The target is the large ribosomal subunit protein eL18 from Archaea, and the sequence shown may be one domain of it: MAKNNPNLVRLIEALKKASHENGAPIWRDIADGLEKPSSRWAEVNLGELERIVEEGETVVIPGKLLGGGNITKAVTVASYRCSGEAKRKLEGAGGRAITLLDLLGSNPTGTEVRVMR
The binder is a 70-residue minibinder, and this is where it started: GEDDEEDEEEFEELLLLAYVAPENGEEILRKFRDFFRRRPGKRRLRRRFRNNLRYIRRLFARAAARAARQ

This is the structural model for those sequences.
Amino acid sequence: MAKNNPNLVRLIEALKKASHENGAPIWRDIADGLEKPSSRWAEVNLGELERIVEEGETVVIPGKLLGGGNITKAVTVASYRCSGEAKRKLEGAGGRAITLLDLLGSNPTGTEVRVMR
Amino acid sequence: GEDDEEDEEEFEELLLLAYVAPENGEEILRKFRDFFRRRPGKRRLRRRFRNNLRYIRRLFARAAARAARQ
């Protein structure tokens, strides 16, 4: 059964098309993650990012970026949802919270992008 | 506030349309121009558009080339 949110359905379609057109399996992987019920989406807090990622890294989350914990590293994070607290803290550390399409448009082959779940 | 969130949602919808239906590239570009004409000073959204523009123009060109060969 298709999801009820038409913009989410279109996003999933766009990611699958991009995966095929760019030979980049990462976009299909993200699309498959978003096809799950939202209760099973990835939910990643800033504290987890701080422990795992390196300064200047780019991360994609097939789900939600949440504001728990602290972040001091300047990282770029693409997610489907981003809490206002997460955005403020990430930008405060010099990083960026962007959308999945912004990431796709700037890096269509998905090279050097870490997927976090 | 809420007007800013609606603008971001409408922008994202236009971007989605470009990725899903690039065969309509000229119409989609007109929609972006109309979107920004009504909303002066949206510097962050204009920057996002510019950052995406190279890729979506490539998609539009590929779609036009496919149509020309049919």
Every structure here was modelled, and every effect on binding was computed from such models; nothing was measured at the bench.

## Trial 1: Asn52Tyr

With Asn52Tyr in place, the binder was predicted to bind the target far worse. Position 52 sits on the binder's helix 3, where the asparagine had hydrogen-bonded to the target's Asp102. With tyrosine there, the model no longer settled on a definite placement for the binder. Tyrosine is much bulkier than asparagine, so crowding is a fair guess at the cause. The starting design remained the working design.

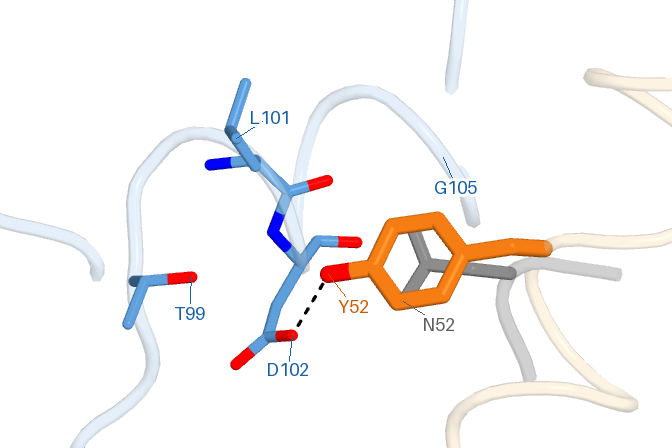
Close-up of Asn52Tyr, with the old side chain in gray, the new one in orange and the target's Thr99, Leu101, Asp102 and Gly105 in blue. In every panel, a dashed line is a polar contact in that particular model; some don't hold up in repeat predictions, and the text doesn't count them.

## Trial 2: Glu13Asp + Leu16Met + Tyr55Phe

Scoring of Glu13Asp + Leu16Met + Tyr55Phe suggested much poorer predicted binding to the target. Two of these positions lie on helix 1: Glu13 had hydrogen-bonded to the target's Asn7, and Leu16 had packed among the target's Asn7, Arg10, Leu11 and Leu101. On helix 3, Tyr55 had hydrogen-bonded to the target's Asn22 and lain against its Leu104, Gly105 and Pro108. The triple variant had no reliable modelled interface to compare. Phenylalanine lacks tyrosine's hydroxyl, which may have mattered, but three mutations moved together and none can be singled out. The working design stayed as it was.

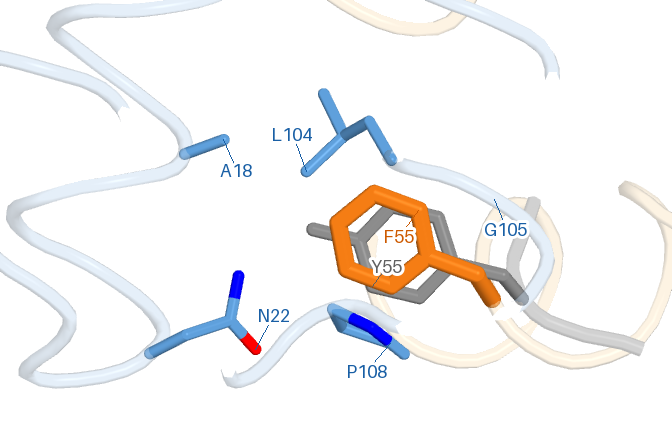
Close-up of Tyr55Phe, with the target's Ala18, Asn22, Leu104, Gly105 and Pro108.

## Trial 3: Glu12Arg

Scoring of Glu12Arg against the target placed its predicted binding far below the working design. Glu12, on helix 1, had both hydrogen-bonded to and packed against the target's Thr99. Arginine is longer and reverses the charge, so it probably could not stand in for glutamate at that small polar contact. The model gave no dependable position for the variant, so the reason remains tentative. The mutation was not kept.

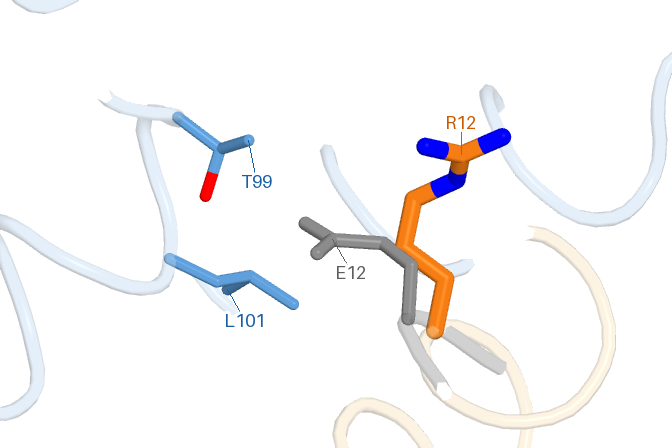
Close-up of Glu12Arg, with the target's Thr99 and Leu101.

## Trial 4: Asp7Glu + Arg43Lys + Asn52Met

Applied to this binder, Asp7Glu + Arg43Lys + Asn52Met was predicted to be beneficial for binding the target. Positions 7 and 43 had no lasting contact with the target before or after, and each kept its charge. At position 52, the hydrogen bond to the target's Asp102 gave way to methionine packing on the target's Gly105. Elsewhere, the binder's Tyr55 gained packing on the target's Asn22 and Leu59 gained packing on Glu21, while Glu13 lost its hydrogen bond to Asn7 and Arg48 kept only its salt bridge to Asp102. Methionine's greasy side chain plausibly suits this spot, though the trial does not isolate it. All three mutations were carried forward.

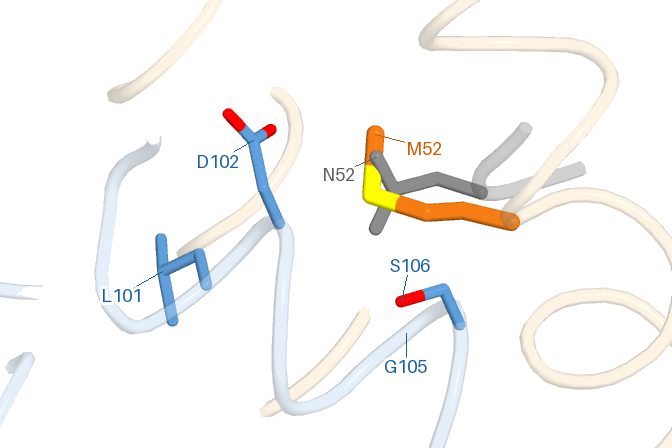
Close-up of Asn52Met, with the target's Leu101, Asp102, Gly105 and Ser106.

## Trial 5: Leu16Val + Tyr19Arg + Arg44Leu

Leu16Val + Tyr19Arg + Arg44Leu was expected to weaken the complex with the target severely. Leu16 had filled a site lined by the target's Asn7, Arg10, Leu11 and Leu101. Tyr19, one turn further along helix 1, had hydrogen-bonded to the backbone of the target's Leu101 and Gly105 and packed on Leu101 and Leu104. Arg44, on helix 3, had made no lasting contact. No trustworthy arrangement emerged for the variant. Valine is smaller than leucine, and arginine brings charge to a partly greasy site, so either change could have hurt; the trial cannot separate them. The working design from trial 4 stood.

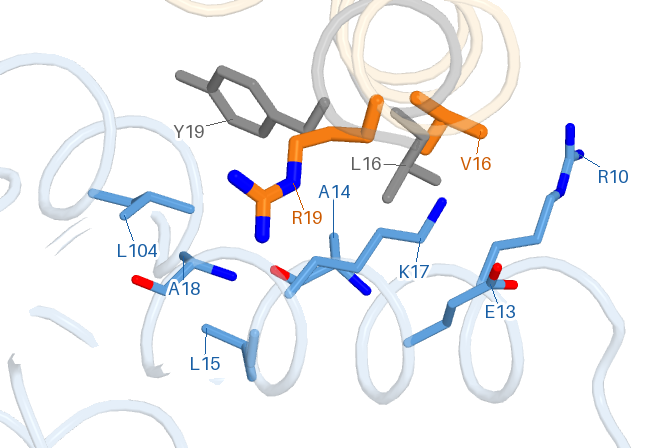
Close-up of Leu16Val and Tyr19Arg laid onto the earlier design's pose, with target residues including Arg10, Ala14, Lys17 and Leu104.

## Trial 6: Leu59Gln

Engineered into the working design, Leu59Gln was predicted to loosen binding to the target. Leu59, on helix 3, had packed against the target's Glu21. Glutamine made only marginal contact with the target's Lys17 and Glu21. Small shifts followed elsewhere: the backbone hydrogen bond to the target's Lys17 passed from the binder's Val20 to Tyr19, and Tyr55 lost its packing on Asn22. The likeliest reason is that a polar side chain packs less well here than a greasy one. Leucine stayed.

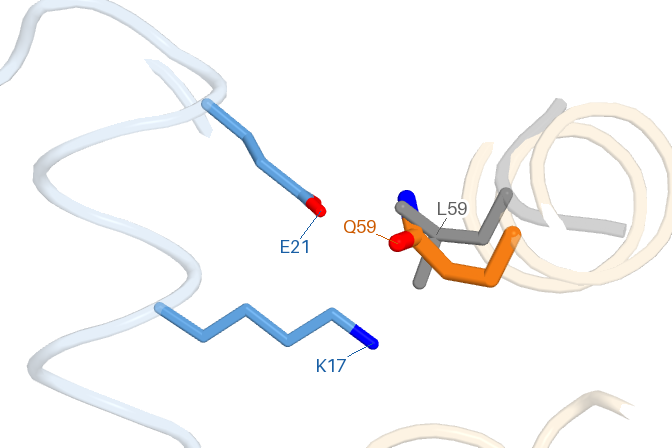
Close-up of Leu59Gln, with the target's Lys17 and Glu21.

## Trial 7: Leu17Glu

With Leu17Glu in place, the binder plausibly bound the target better, by prediction. Leu17, on helix 1, had no lasting contact with the target. The new glutamate only grazed the target's Arg10, and nothing else at the interface changed notably. Opposite charges attract, which may help here, but so slight a contact is thin support for a full explanation. Glu17 joined the working design.

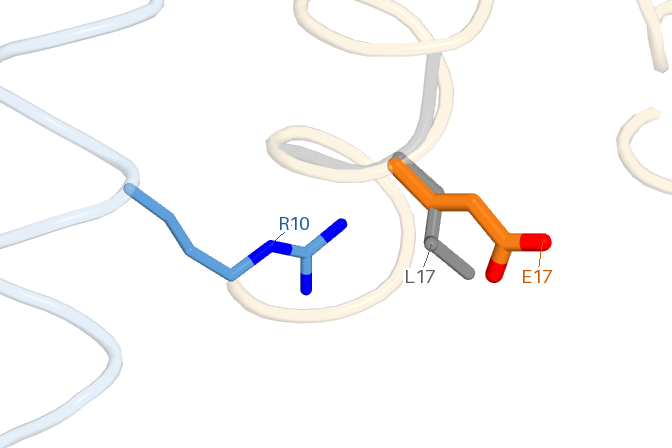
Close-up of Leu17Glu, with the target's Arg10.

## Trial 8: Arg48His + Tyr55Gln + Arg66Lys

Scoring of Arg48His + Tyr55Gln + Arg66Lys suggested far poorer predicted binding to the target. All three positions are on helix 3. Arg48 had formed a salt bridge with the target's Asp102. Tyr55 had hydrogen-bonded to the target's Asn22 and packed on Asn22, Leu104, Gly105 and Pro108. Arg66 had come only lightly against Glu21. The modelled binder lost any settled position. Histidine carries a weaker positive charge than arginine, and glutamine lacks tyrosine's ring, so two useful contacts may have suffered at once. Their shares cannot be divided, and the mutations were dropped.

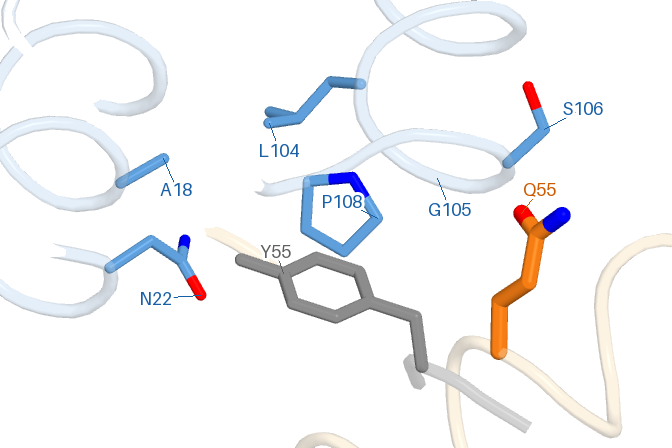
Close-up of Tyr55Gln, with the target's Ala18, Asn22, Leu104, Gly105, Ser106 and Pro108.

## Trial 9: Val20Leu

Scoring of Val20Leu against the target placed its predicted binding above the working design. Val20, on helix 1, had packed on the target's Ala14, with its backbone hydrogen-bonded to Lys17. Leucine packed on the target's Arg10, Glu13 and Ala14, though that backbone hydrogen bond was gone. The binder's Met52 also gained packing on Asp102, and its Glu12 no longer sat near that same aspartate's like charge. Leucine's larger greasy side chain probably covers more of the target's surface here. Leu20 was carried forward.

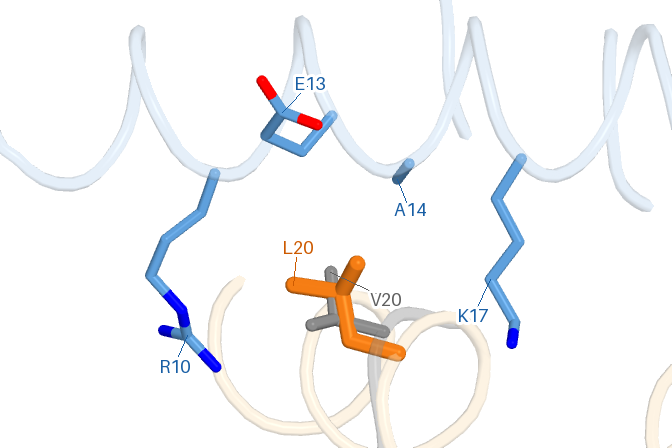
Close-up of Val20Leu, with the target's Arg10, Glu13, Ala14 and Lys17.

## Trial 10: Arg54Pro

Applied to this binder, Arg54Pro was predicted to be neutral for binding the target. Position 54 is on helix 3 and had no lasting contact with the target in either version. That fits the flat result. Proline often disturbs helices, so the prediction says little about whether the protein would still fold well. Arg54 was retained.

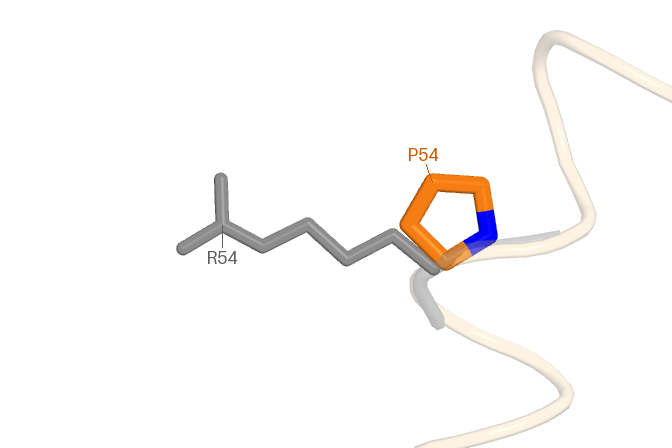
Close-up of Arg54Pro, where no target residue is near enough to be drawn.

## Trial 11: Glu8Ile + Glu13Gln + Met52Phe

Glu8Ile + Glu13Gln + Met52Phe was expected to weaken the complex with the target greatly. Glu8 had lightly touched the target's Thr99, and isoleucine lost even that. Position 13 kept its faint contact with the target's Asn7 and Arg10. At position 52, phenylalanine still packed on the target's Asp102 and Gly105 and added Leu101. Meanwhile the binder's Tyr19 lost its hydrogen bond to the backbone of Gly105, and Tyr55 lost its packing on Asn22. These modest losses do not account for so large a drop, and no single mutation can be blamed. The working design was unchanged.

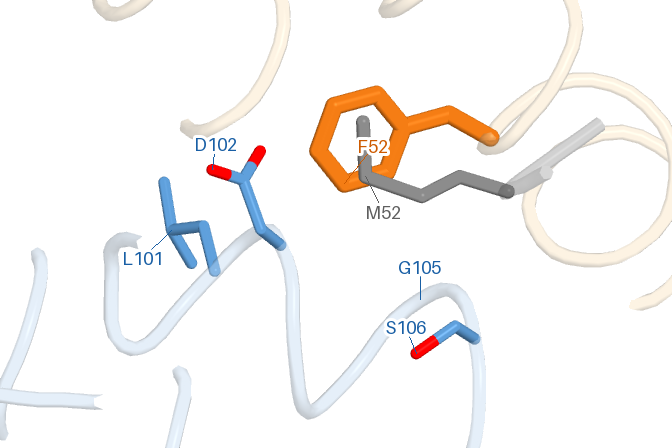
Close-up of Met52Phe, with the target's Leu101, Asp102, Gly105 and Ser106.

## Trial 12: Tyr19Ile

Engineered into the working design, Tyr19Ile was predicted to preserve binding to the target. That came despite real changes in contact. Tyrosine's hydrogen bonds to the backbone of the target's Leu101 and Gly105 disappeared, as did its packing on Leu101 and Leu104; isoleucine packed on the target's Ala14 instead. The new greasy contact may have offset the loss, but the contacts alone do not show it. Without a gain, Tyr19 stayed.

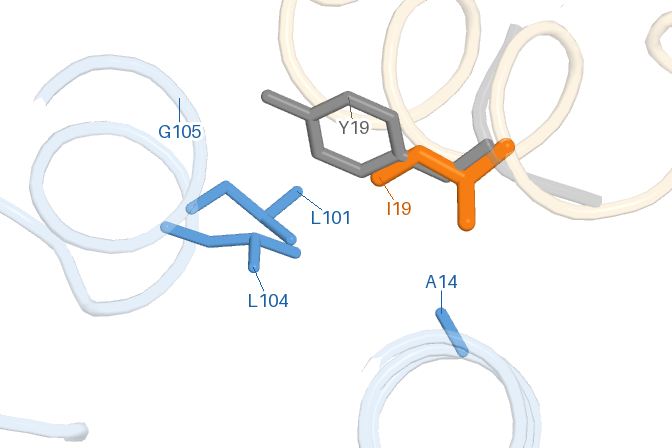
Close-up of Tyr19Ile, with the target's Ala14, Leu101, Leu104 and Gly105.

## Trial 13: Asp3Val + Glu13Gly + Leu29Glu

With Asp3Val + Glu13Gly + Leu29Glu in place, the binder plausibly bound the target about the same, by prediction. Positions 3, on helix 1, and 29, on helix 2, had no lasting contact before or after. Glu13 had only brushed the target's Asn7 and Arg10; glycine, with no side chain to speak of, still brushed Arg10. Little was there to lose, which suits the result. The set was not adopted.

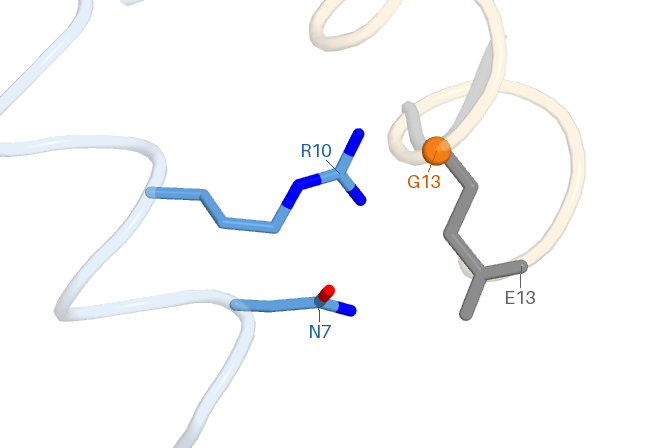
Close-up of Glu13Gly, with the target's Asn7 and Arg10.

## Trial 14: Ile28Val

Scoring of Ile28Val suggested essentially unchanged predicted binding to the target. Position 28 lies on helix 2, away from the target, and the swap trims one greasy side chain to a slightly smaller one. The binder's Arg66 gained a salt bridge with the target's Glu21, yet the prediction did not improve. Ile28 remained.

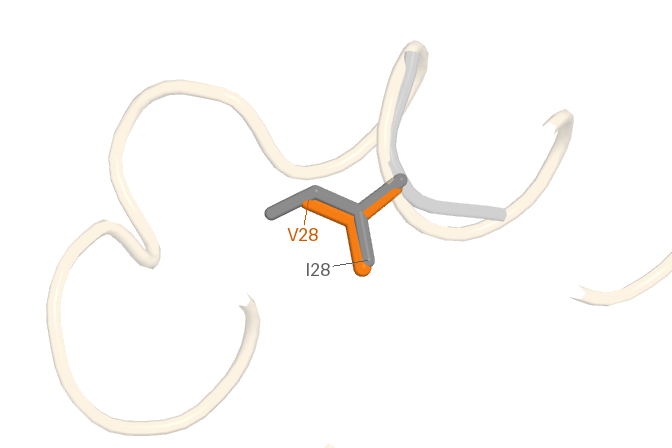
Close-up of Ile28Val, where no target residue is near enough to be drawn.

## Trial 15: Glu13Gly + Leu29Glu + Arg54Pro

Scoring of Glu13Gly + Leu29Glu + Arg54Pro against the target placed its predicted binding about level with the working design. Glycine at position 13 kept the same faint touch on the target's Asn7 and Arg10, and positions 29 and 54 again made no lasting contact. All three sites appear to contribute little directly to binding. The working design carried on unaltered.

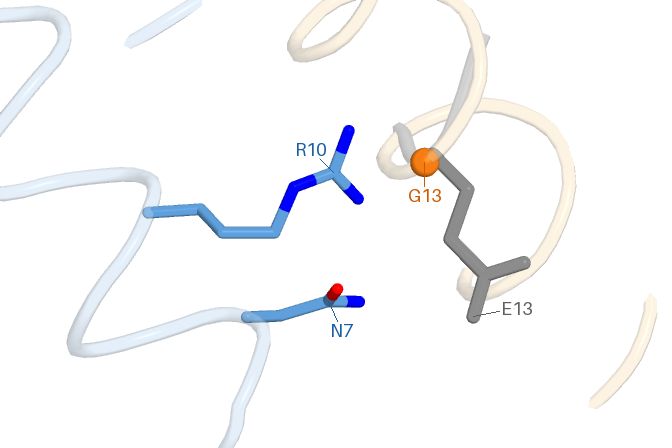
Close-up of Glu13Gly in this combination, with the target's Asn7 and Arg10.

## Trial 16: Glu9Asp + Leu20Tyr + Tyr55Phe

Applied to this binder, Glu9Asp + Leu20Tyr + Tyr55Phe was predicted to be strongly detrimental to binding the target. Glu9 had merely skimmed the target's Asn7. Leu20 had packed on the target's Arg10, Glu13 and Ala14, and Tyr55 had held its hydrogen bond to Asn22 along with its packing on Asn22, Leu104, Gly105 and Pro108. The variant yielded no stable modelled interface. Tyrosine may be too large for leucine's place, and phenylalanine cannot make a side-chain hydrogen bond to Asn22, but the trial does not tell these apart. None was kept.

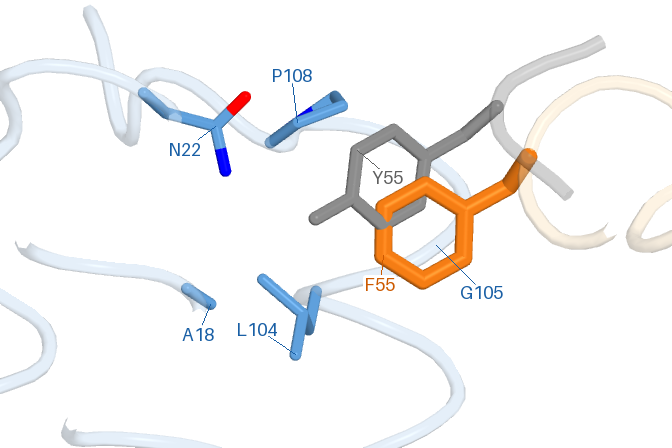
Close-up of Tyr55Phe in this combination, with the target's Ala18, Asn22, Leu104, Gly105 and Pro108.

## Trial 17: Glu17Ser + Asn51His + Tyr55Leu

Glu17Ser + Asn51His + Tyr55Leu was expected to weaken the complex with the target markedly, with a large predicted drop. Ser17 gained a hydrogen bond to the target's Arg10, while His51 lost asparagine's light contact with Gly105 and Ser106. Leu55 packed only on Gly105 and Ser106, giving up the hydrogen bond to Asn22. The binder's Arg62 also lost its salt bridge with Glu21, and Met52 its packing on Gly105. New hydrogen bonds from Glu9, Tyr19 and Arg48 did not make up the difference. Leucine has neither tyrosine's ring nor its hydroxyl, a plausible part of the loss, though not an isolated one.

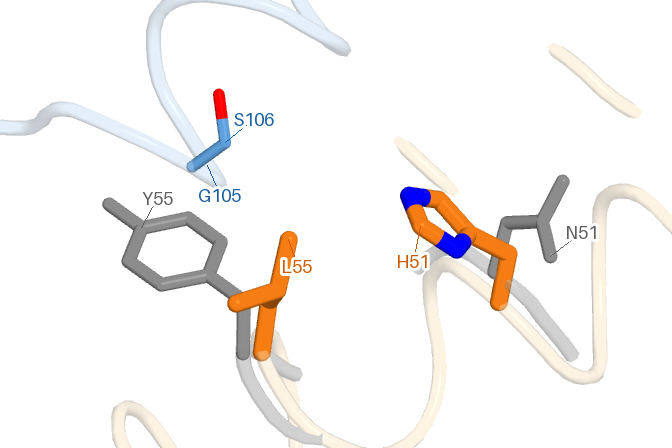
Close-up of Tyr55Leu and Asn51His, with the old binder laid onto the new pose and the target's Gly105 and Ser106 drawn.

## The final design

The best design was therefore the one reached in trial 9, carrying Asp7Glu, Leu17Glu, Arg43Lys, Val20Leu and Asn52Met. Its predicted binding was far better than the start's: GEDDEEEEEEFEELLLEAYLAPENGEEILRKFRDFFRRRPGKKRLRRRFRNMLRYIRRLFARAAARAARQ

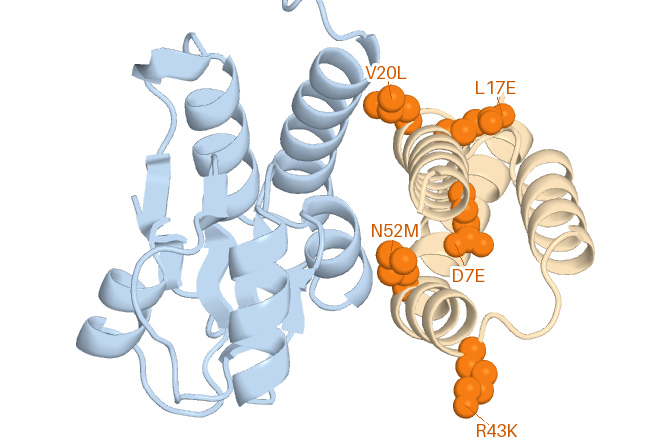
The whole final complex, with the target in pale blue, the binder in pale orange and the side chains that differ from the start as orange spheres.

## What this target wants from a binder

The predictions favor a binder that lays two helices on the target. From helix 1, Leu16 and Leu20 supply greasy packing around the target's Arg10 and its neighbors. Leucine beat valine at position 20 in a clean comparison; the poor results for other side chains at 16, and for tyrosine at 20, came only in combinations. Glu12 is best left alone, since arginine there was costly by itself. Position 19 is more forgiving: isoleucine did as well as tyrosine, while arginine failed only in company.

From helix 3, position 59 wants a greasy side chain beside the target's Glu21, as glutamine alone was worse. Position 52 seems to suit methionine. Tyrosine was poor there on its own, and phenylalanine was poor within a group, so bulky rings look risky. Tyr55 deserves caution: phenylalanine, glutamine and leucine all appeared in sets that fared far worse, but never alone. Arg48 and Arg62 offer positive charge to the target's Asp102 and Glu21; keeping them is sensible, though neither was tested by itself.

A negative charge at position 17, near the target's Arg10, was favored. Positions 13, 28, 29 and 54 tolerated some changes without a predicted gain, so they are weaker places to look for affinity. Above all, the predictions favor keeping the packing and charge pairs on both helices, and testing mutations singly wherever a group has left the cause unclear.